Target, the JDVT-CTERM system CAAX-type protease from Sphaerotilus: MSSDAWWTTVQLLVIAPVLEEILWRAGLHETLLQRSQWPAARINLAVAFTFALAHGLRTPGSLWAWLTLLPAGYIGLLYQRRRQLLPCIVAHAAMNALWLGVTPSFP

Starting minibinder: DKKEKVKWAKRMQKELKIIKKFLTILKKFAKKKLKKAADDDDDDDGDENIKNAIVLIKLAKILKKILEYVYNKYEDIIDDIDN

All structures and binding outcomes here are computed predictions, not laboratory measurements.

## Step 1: M12L/L59M

What happens when the starting binder, the first template, receives M12L/L59M?

Result: The modelled interface deteriorates, and the template stays. In helix 1, M12 lies against target Q84, whereas L12 meets target L85. In helix 2, M59 touches target I15 just as leucine does, but binder L63 loses target V18. Both edits preserve hydrophobic character, so side-chain shape may be the issue.

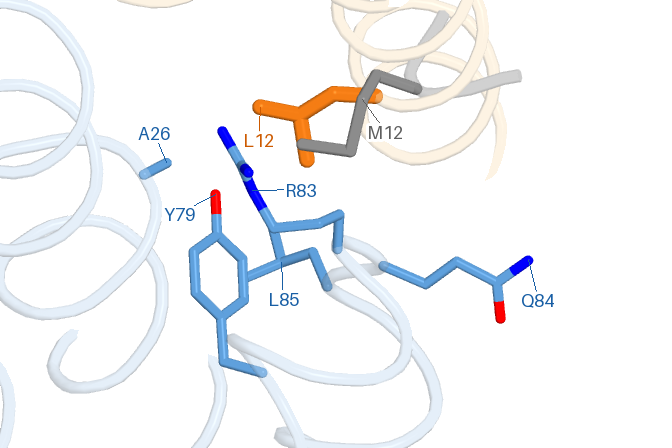
M12L near target Q84 and L85, with the old side chain gray, the new one orange and target residues blue. The close-ups each come from a single predicted structure, whose polar contacts are dashed; the description keeps to bonds found in a majority of the models.

## Step 2: W8R/N49D

How does the binder respond to a new charge in each helix, W8R/N49D?

Result: Predicted binding is about the same, and neither edit is kept. Binder W8 rests against target E30 and hydrogen-bonds to the backbone of target R83. R8 gives up these contacts and lies against R83, bringing like charges together. D49 preserves asparagine's hydrogen bond to target W6. Gains elsewhere, including a bond from binder Y74 to the target A26 backbone, may offset the losses.

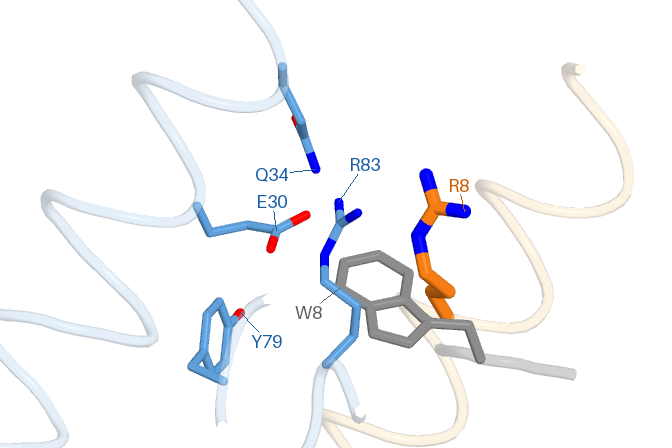
W8R near target E30 and R83.

## Step 3: E15L/K33Y/N49K

What is the effect of E15L/K33Y/N49K?

Result: The calculation strongly disfavors this variant and cannot place it reliably. In the template, E15 hydrogen-bonds to the backbone of target L85 and L86, while binder K33 and N49 contact target W6. Leucine's side chain cannot make those backbone bonds, a plausible cost, although the other edits may contribute.

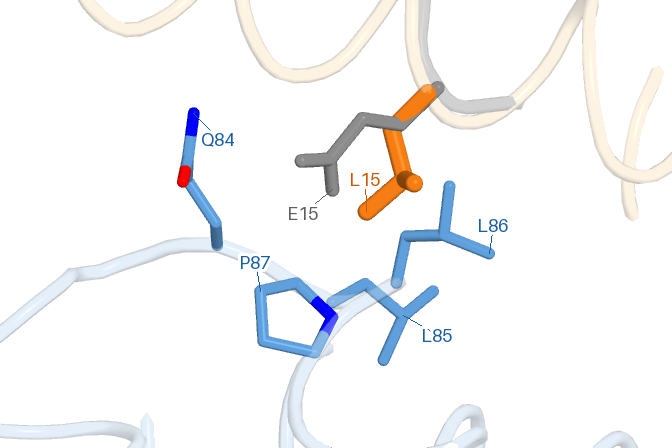
E15L laid onto the template's pose, beside target Q84, L85 and L86.

## Step 4: E15F/A53L/L63Y

How do the larger side chains of E15F/A53L/L63Y fare?

Result: The variant is predicted to bind far more weakly, and its position on the target is uncertain. Phenylalanine cannot reproduce the hydrogen bonds of E15. In helix 2, A53 only grazes target W6, while L63 sits against target I15, V18 and L19. Lost bonds or crowding could be responsible.

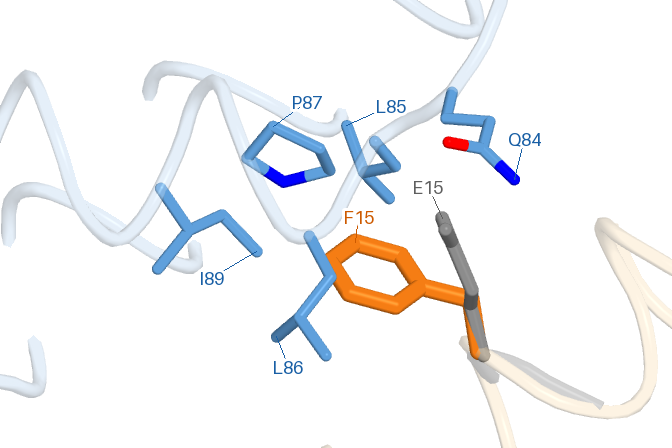
E15F superimposed on the template's pose, near target L85, L86 and I89.

## Step 5: E48T/N52S

What follows from shortening two polar residues in helix 2 with E48T/N52S?

Result: The modelled interaction gets weaker. T48 removes a negative charge close to target D4, but hardly reaches that residue. N52 spans target W6 and W7, whereas S52 reaches only W7, and binder N49 loses its hydrogen bond to W6. The looser hold on this tryptophan may outweigh any relief of repulsion.

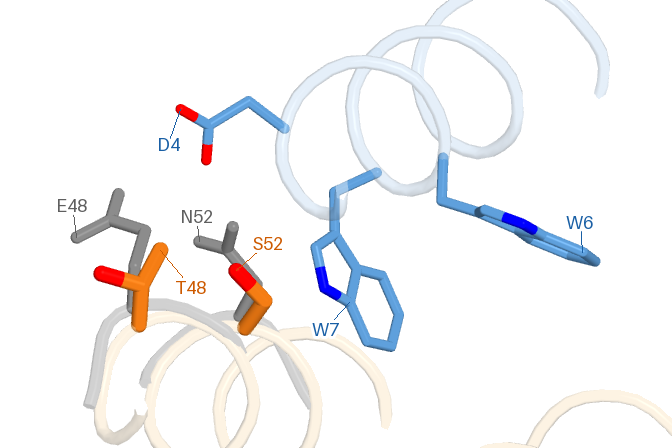
N52S and E48T beside target D4, W6 and W7.

## Step 6: L16M/L26V/I66H

What does the calculation make of L16M/L26V/I66H?

Result: The edits are expected to reduce affinity sharply, and no reliable arrangement emerges. Template L26 contacts target V10 and V14, which the shorter valine might not reach. Binder L16 only brushes target L85, as binder I66 does target L19 and L23. The loss cannot be assigned to any one edit.

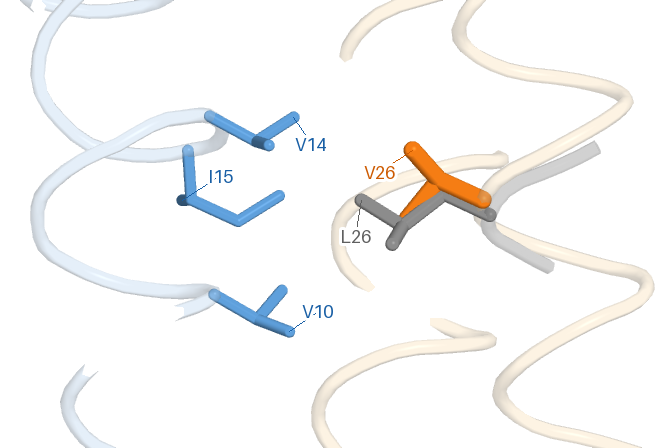
L26V near target V10, V14 and I15.

## Step 7: W8K/I66W

What if W8K/I66W removes a tryptophan from helix 1 and adds one to helix 2?

Result: Predicted binding is much weaker, with no dependable placement of the binder. K8 would put a positive charge near target R83, but arginine is tolerated there in step 2, so charge alone is an unconvincing explanation. The bulk of W66 near target L19 and I22 may also matter.

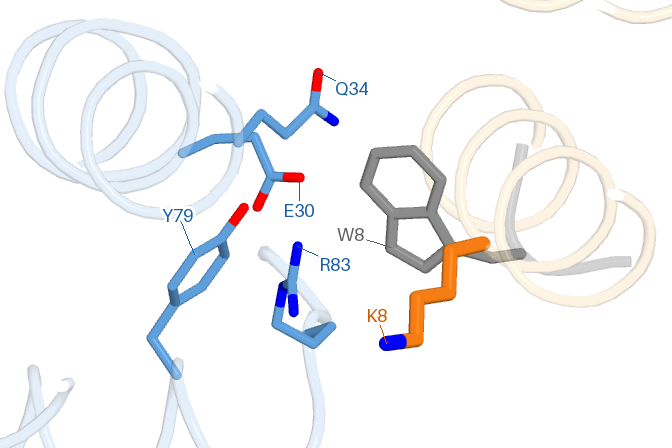
W8K beside target E30 and R83.

## Step 8: R11T/I19V

How does trimming helix 1 with R11T/I19V affect the complex?

Result: The modelled interface deteriorates. T11 still touches target Q84, as arginine does. Binder I19 reaches across target V18, L85, L86 and I89, but V19 retains only V18. Valine is just one carbon smaller, yet it appears too short to bridge this hydrophobic patch.

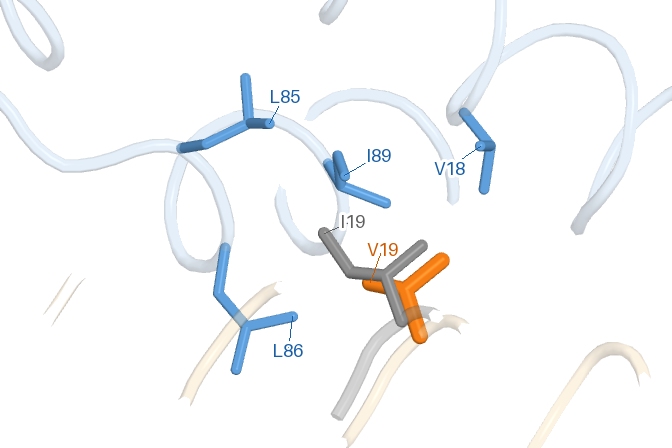
I19V among target V18, L85, L86 and I89.

## Step 9: W8D/L26E

What do the acidic replacements W8D/L26E do?

Result: They are strongly disfavored by the calculation, which finds no convincing bound arrangement. D8 replaces a large ring with a negative charge where the template meets target E30. E26 puts a charge where leucine meets target V10 and V14. Repulsion and the cost of burying a carboxylate are both plausible causes.

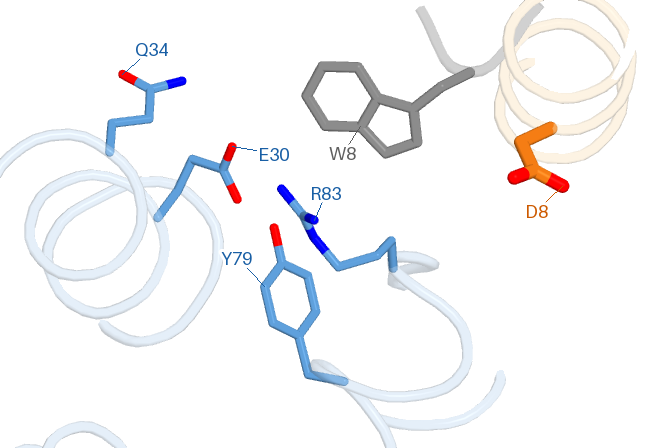
W8D near target E30, Q34 and R83.

## Step 10: K33S/D45Y

What changes with K33S/D45Y?

Result: The variant is predicted to bind more weakly. Binder K33 lies against target W6, whereas S33 meets target W7. Neither residue at binder position 45 makes a lasting contact. Binder N49 loses its hydrogen bond to W6 and binder N52 its packing there, suggesting that new contacts with W7 do not compensate.

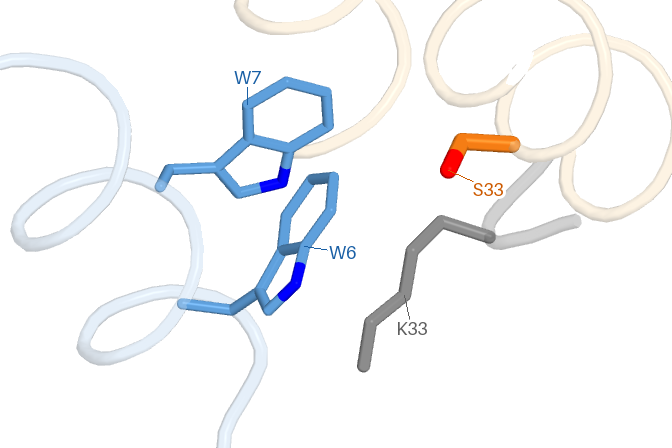
K33S beside target W6 and W7.

## Step 11: N52M/L56W

How does added hydrophobic bulk in helix 2, N52M/L56W, play out?

Result: The modelled interaction gets much weaker, leaving the starting design as the template. W56 keeps leucine's contacts with target V10 and I15 and adds target W7. However, M52 loses target W6, binder N49 no longer hydrogen-bonds to it, and binder L63 leaves target V18. The larger residues may disturb how the helix sits.

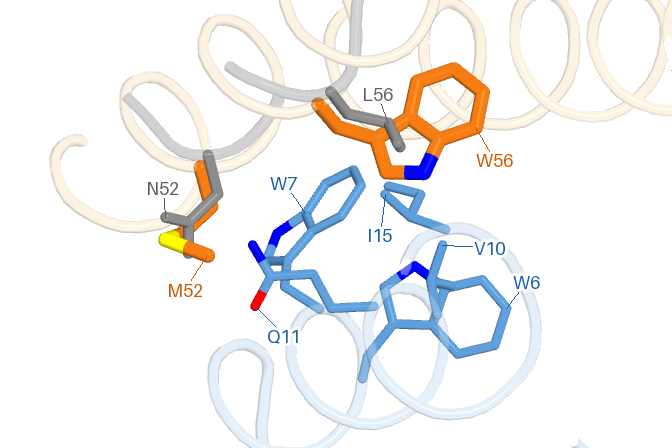
L56W and N52M near target W6, W7, V10 and I15.

## Step 12: W8Y/L67I

What comes of W8Y/L67I, which keeps one position aromatic and the other aliphatic?

Result: The modelled interface improves, and this variant becomes the template. Y8 lies against target R83, without tryptophan's backbone bond or its contact with target E30. I67 keeps leucine's contact with target I22. Binder K5 now touches and hydrogen-bonds to target Q34, which may outweigh lost helix 1 contacts with target V10, V18 and Q84. Neither edit is tested alone.

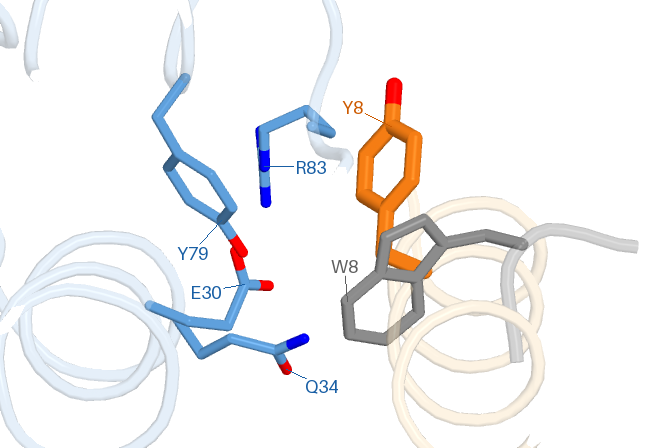
W8Y near target E30, Q34 and R83.

## Step 13: L59Q/L63I

What happens when helix 2 receives L59Q/L63I?

Result: The pair is expected to enhance affinity and is carried forward. Q59 maintains contact with target I15 and adds a hydrogen bond to target Q11. L63 touches only target L19 in this template, whereas I63 also reaches target I15. An amide plausibly suits Q11, a polar spot on a largely hydrophobic helix, though the added packing could matter as much.

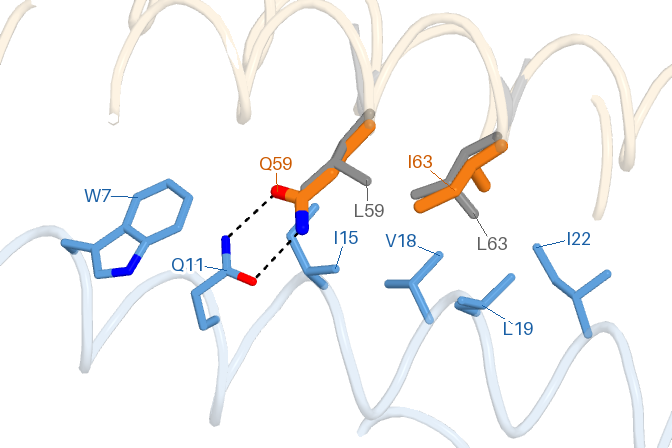
L63I and L59Q along target Q11, I15 and L19.

## Step 14: M12V/D45E/I66K

How does the new template respond to M12V/D45E/I66K?

Result: The calculation disfavors the edits, and they are dropped. Binder M12 now reaches target A26, Y79 and L85, but V12 keeps only A26. E45 loses the hydrogen bond that D45 makes here to target S3. K66 brings a charged side chain against target L19, which isoleucine only skims. Each change could contribute.

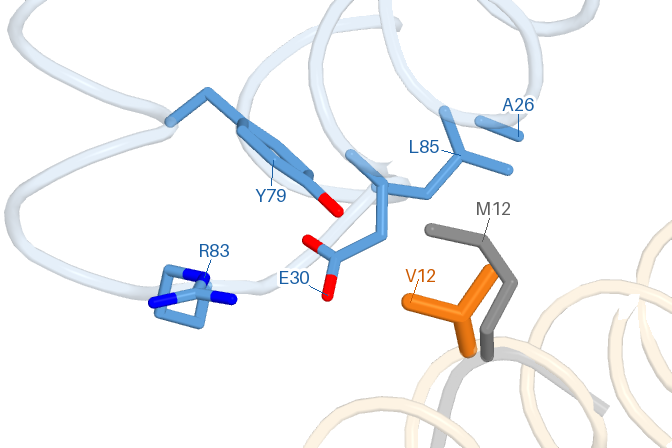
M12V among target A26, Y79 and L85.

## Step 15: E15V/I19M

What is the effect of E15V/I19M on neighboring turns of helix 1?

Result: Predicted binding weakens, so the template stands. V15 touches target L85 but loses glutamate's bonds to the target L85 and L86 backbone. M19 keeps target I89 and gains V18, while giving up I22, L85 and L86. Binder I18 also loses target L86, suggesting a looser grip on this whole patch.

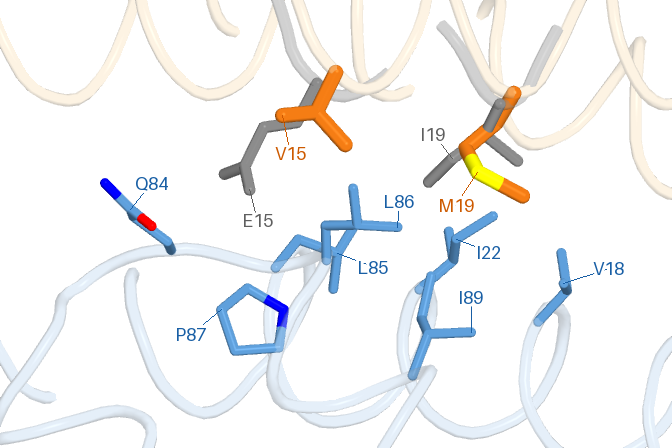
I19M and E15V near target V18, L85, L86 and I89.

## Step 16: K5R/A9L/E15Q

How does K5R/A9L/E15Q, all in helix 1, fare?

Result: The variant is predicted to bind more tightly and becomes the template. R5 hydrogen-bonds to both the backbone and side chain of target Q34. L9 rests against target E30 and Q34, where alanine scarcely reaches. Q15 preserves the bonds to the target L85 and L86 backbone, so these appear not to require a charge. Binder D80 also gains a salt bridge with target R35. The added contacts may explain the gain, but no edit is isolated.

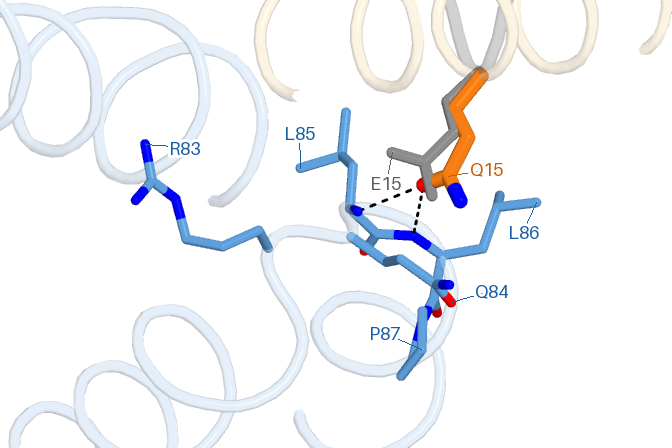
E15Q beside target Q84, L85 and L86.

## Step 17: Q15E/N52R

What if Q15E/N52R restores the glutamate and adds an arginine to helix 2?

Result: Predicted affinity is essentially unchanged, and the template is retained. E15 makes the same contacts as Q15. R52 keeps target W6 and W7, adding a salt bridge with target D4 and a hydrogen bond to the target S3 backbone. The contacts do not explain why these additions bring no net gain.

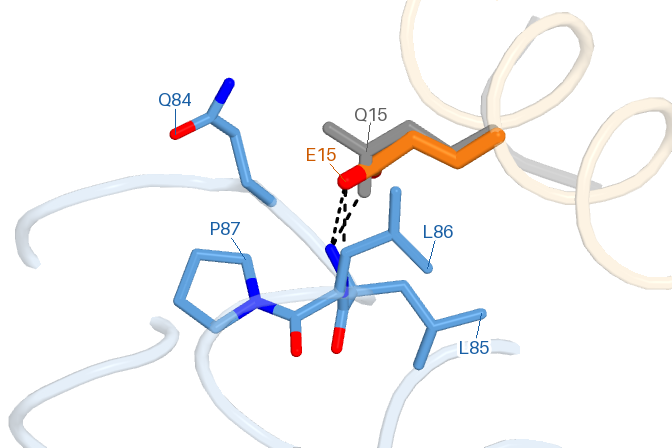
Q15E near target Q84, L85 and L86.

## Step 18: Q15E/N52R/Y69I

What does the combination Q15E/N52R/Y69I yield?

Result: The modelled interaction is about as strong as the template's, and the edits are not adopted. E15 keeps its backbone bonds, and R52 again pairs with target D4. Neither tyrosine nor isoleucine at position 69 in helix 2 contacts the target consistently, and comparison with step 17 suggests that Y69I has little effect.

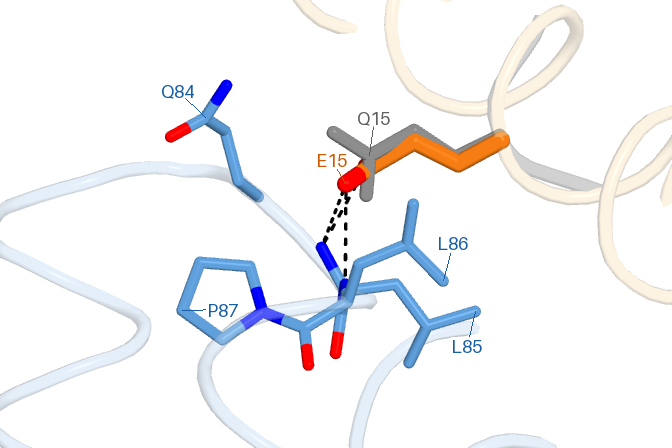
Q15E alongside target Q84, L85, L86 and P87.

## What this target wants

The best design comes from step 16. It carries K5R/W8Y/A9L/E15Q/L59Q/L63I/L67I, has a confidently modelled interface, and is predicted to bind far more tightly than the start.

Final sequence: DKKERVKYLKRMQKQLKIIKKFLTILKKFAKKKLKKAADDDDDDDGDENIKNAIVLIKQAKIIKKIIEYVYNKYEDIIDDIDN

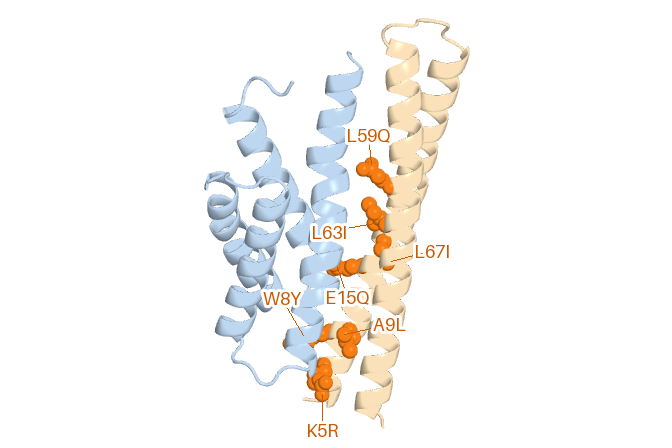
The final complex, with the target pale blue, the binder pale orange and side chains that differ from the start as orange spheres.

In binder helix 1, the predictions favor glutamine or glutamate at position 15 to hydrogen-bond with the backbone of target L85 and L86, flanked by the hydrophobic reach of M12 and I19. They also favor a design with R5 and L9 against target Q34 and Y8 against target R83.

In helix 2, they favor moderately sized aliphatic residues at 56, 63 and 67 along target V10, I15, L19 and I22, with glutamine at 59 meeting target Q11. Polar residues at 49 and 52 that keep hold of target W6 fit best.

The calculation disfavors variants with a hydrophobic residue at binder position 15, shorter side chains at 12 or 19, valine or glutamate at 26, or large aromatics at 56, 63 or 66. Because these edits all come in combinations, each preference is an inference.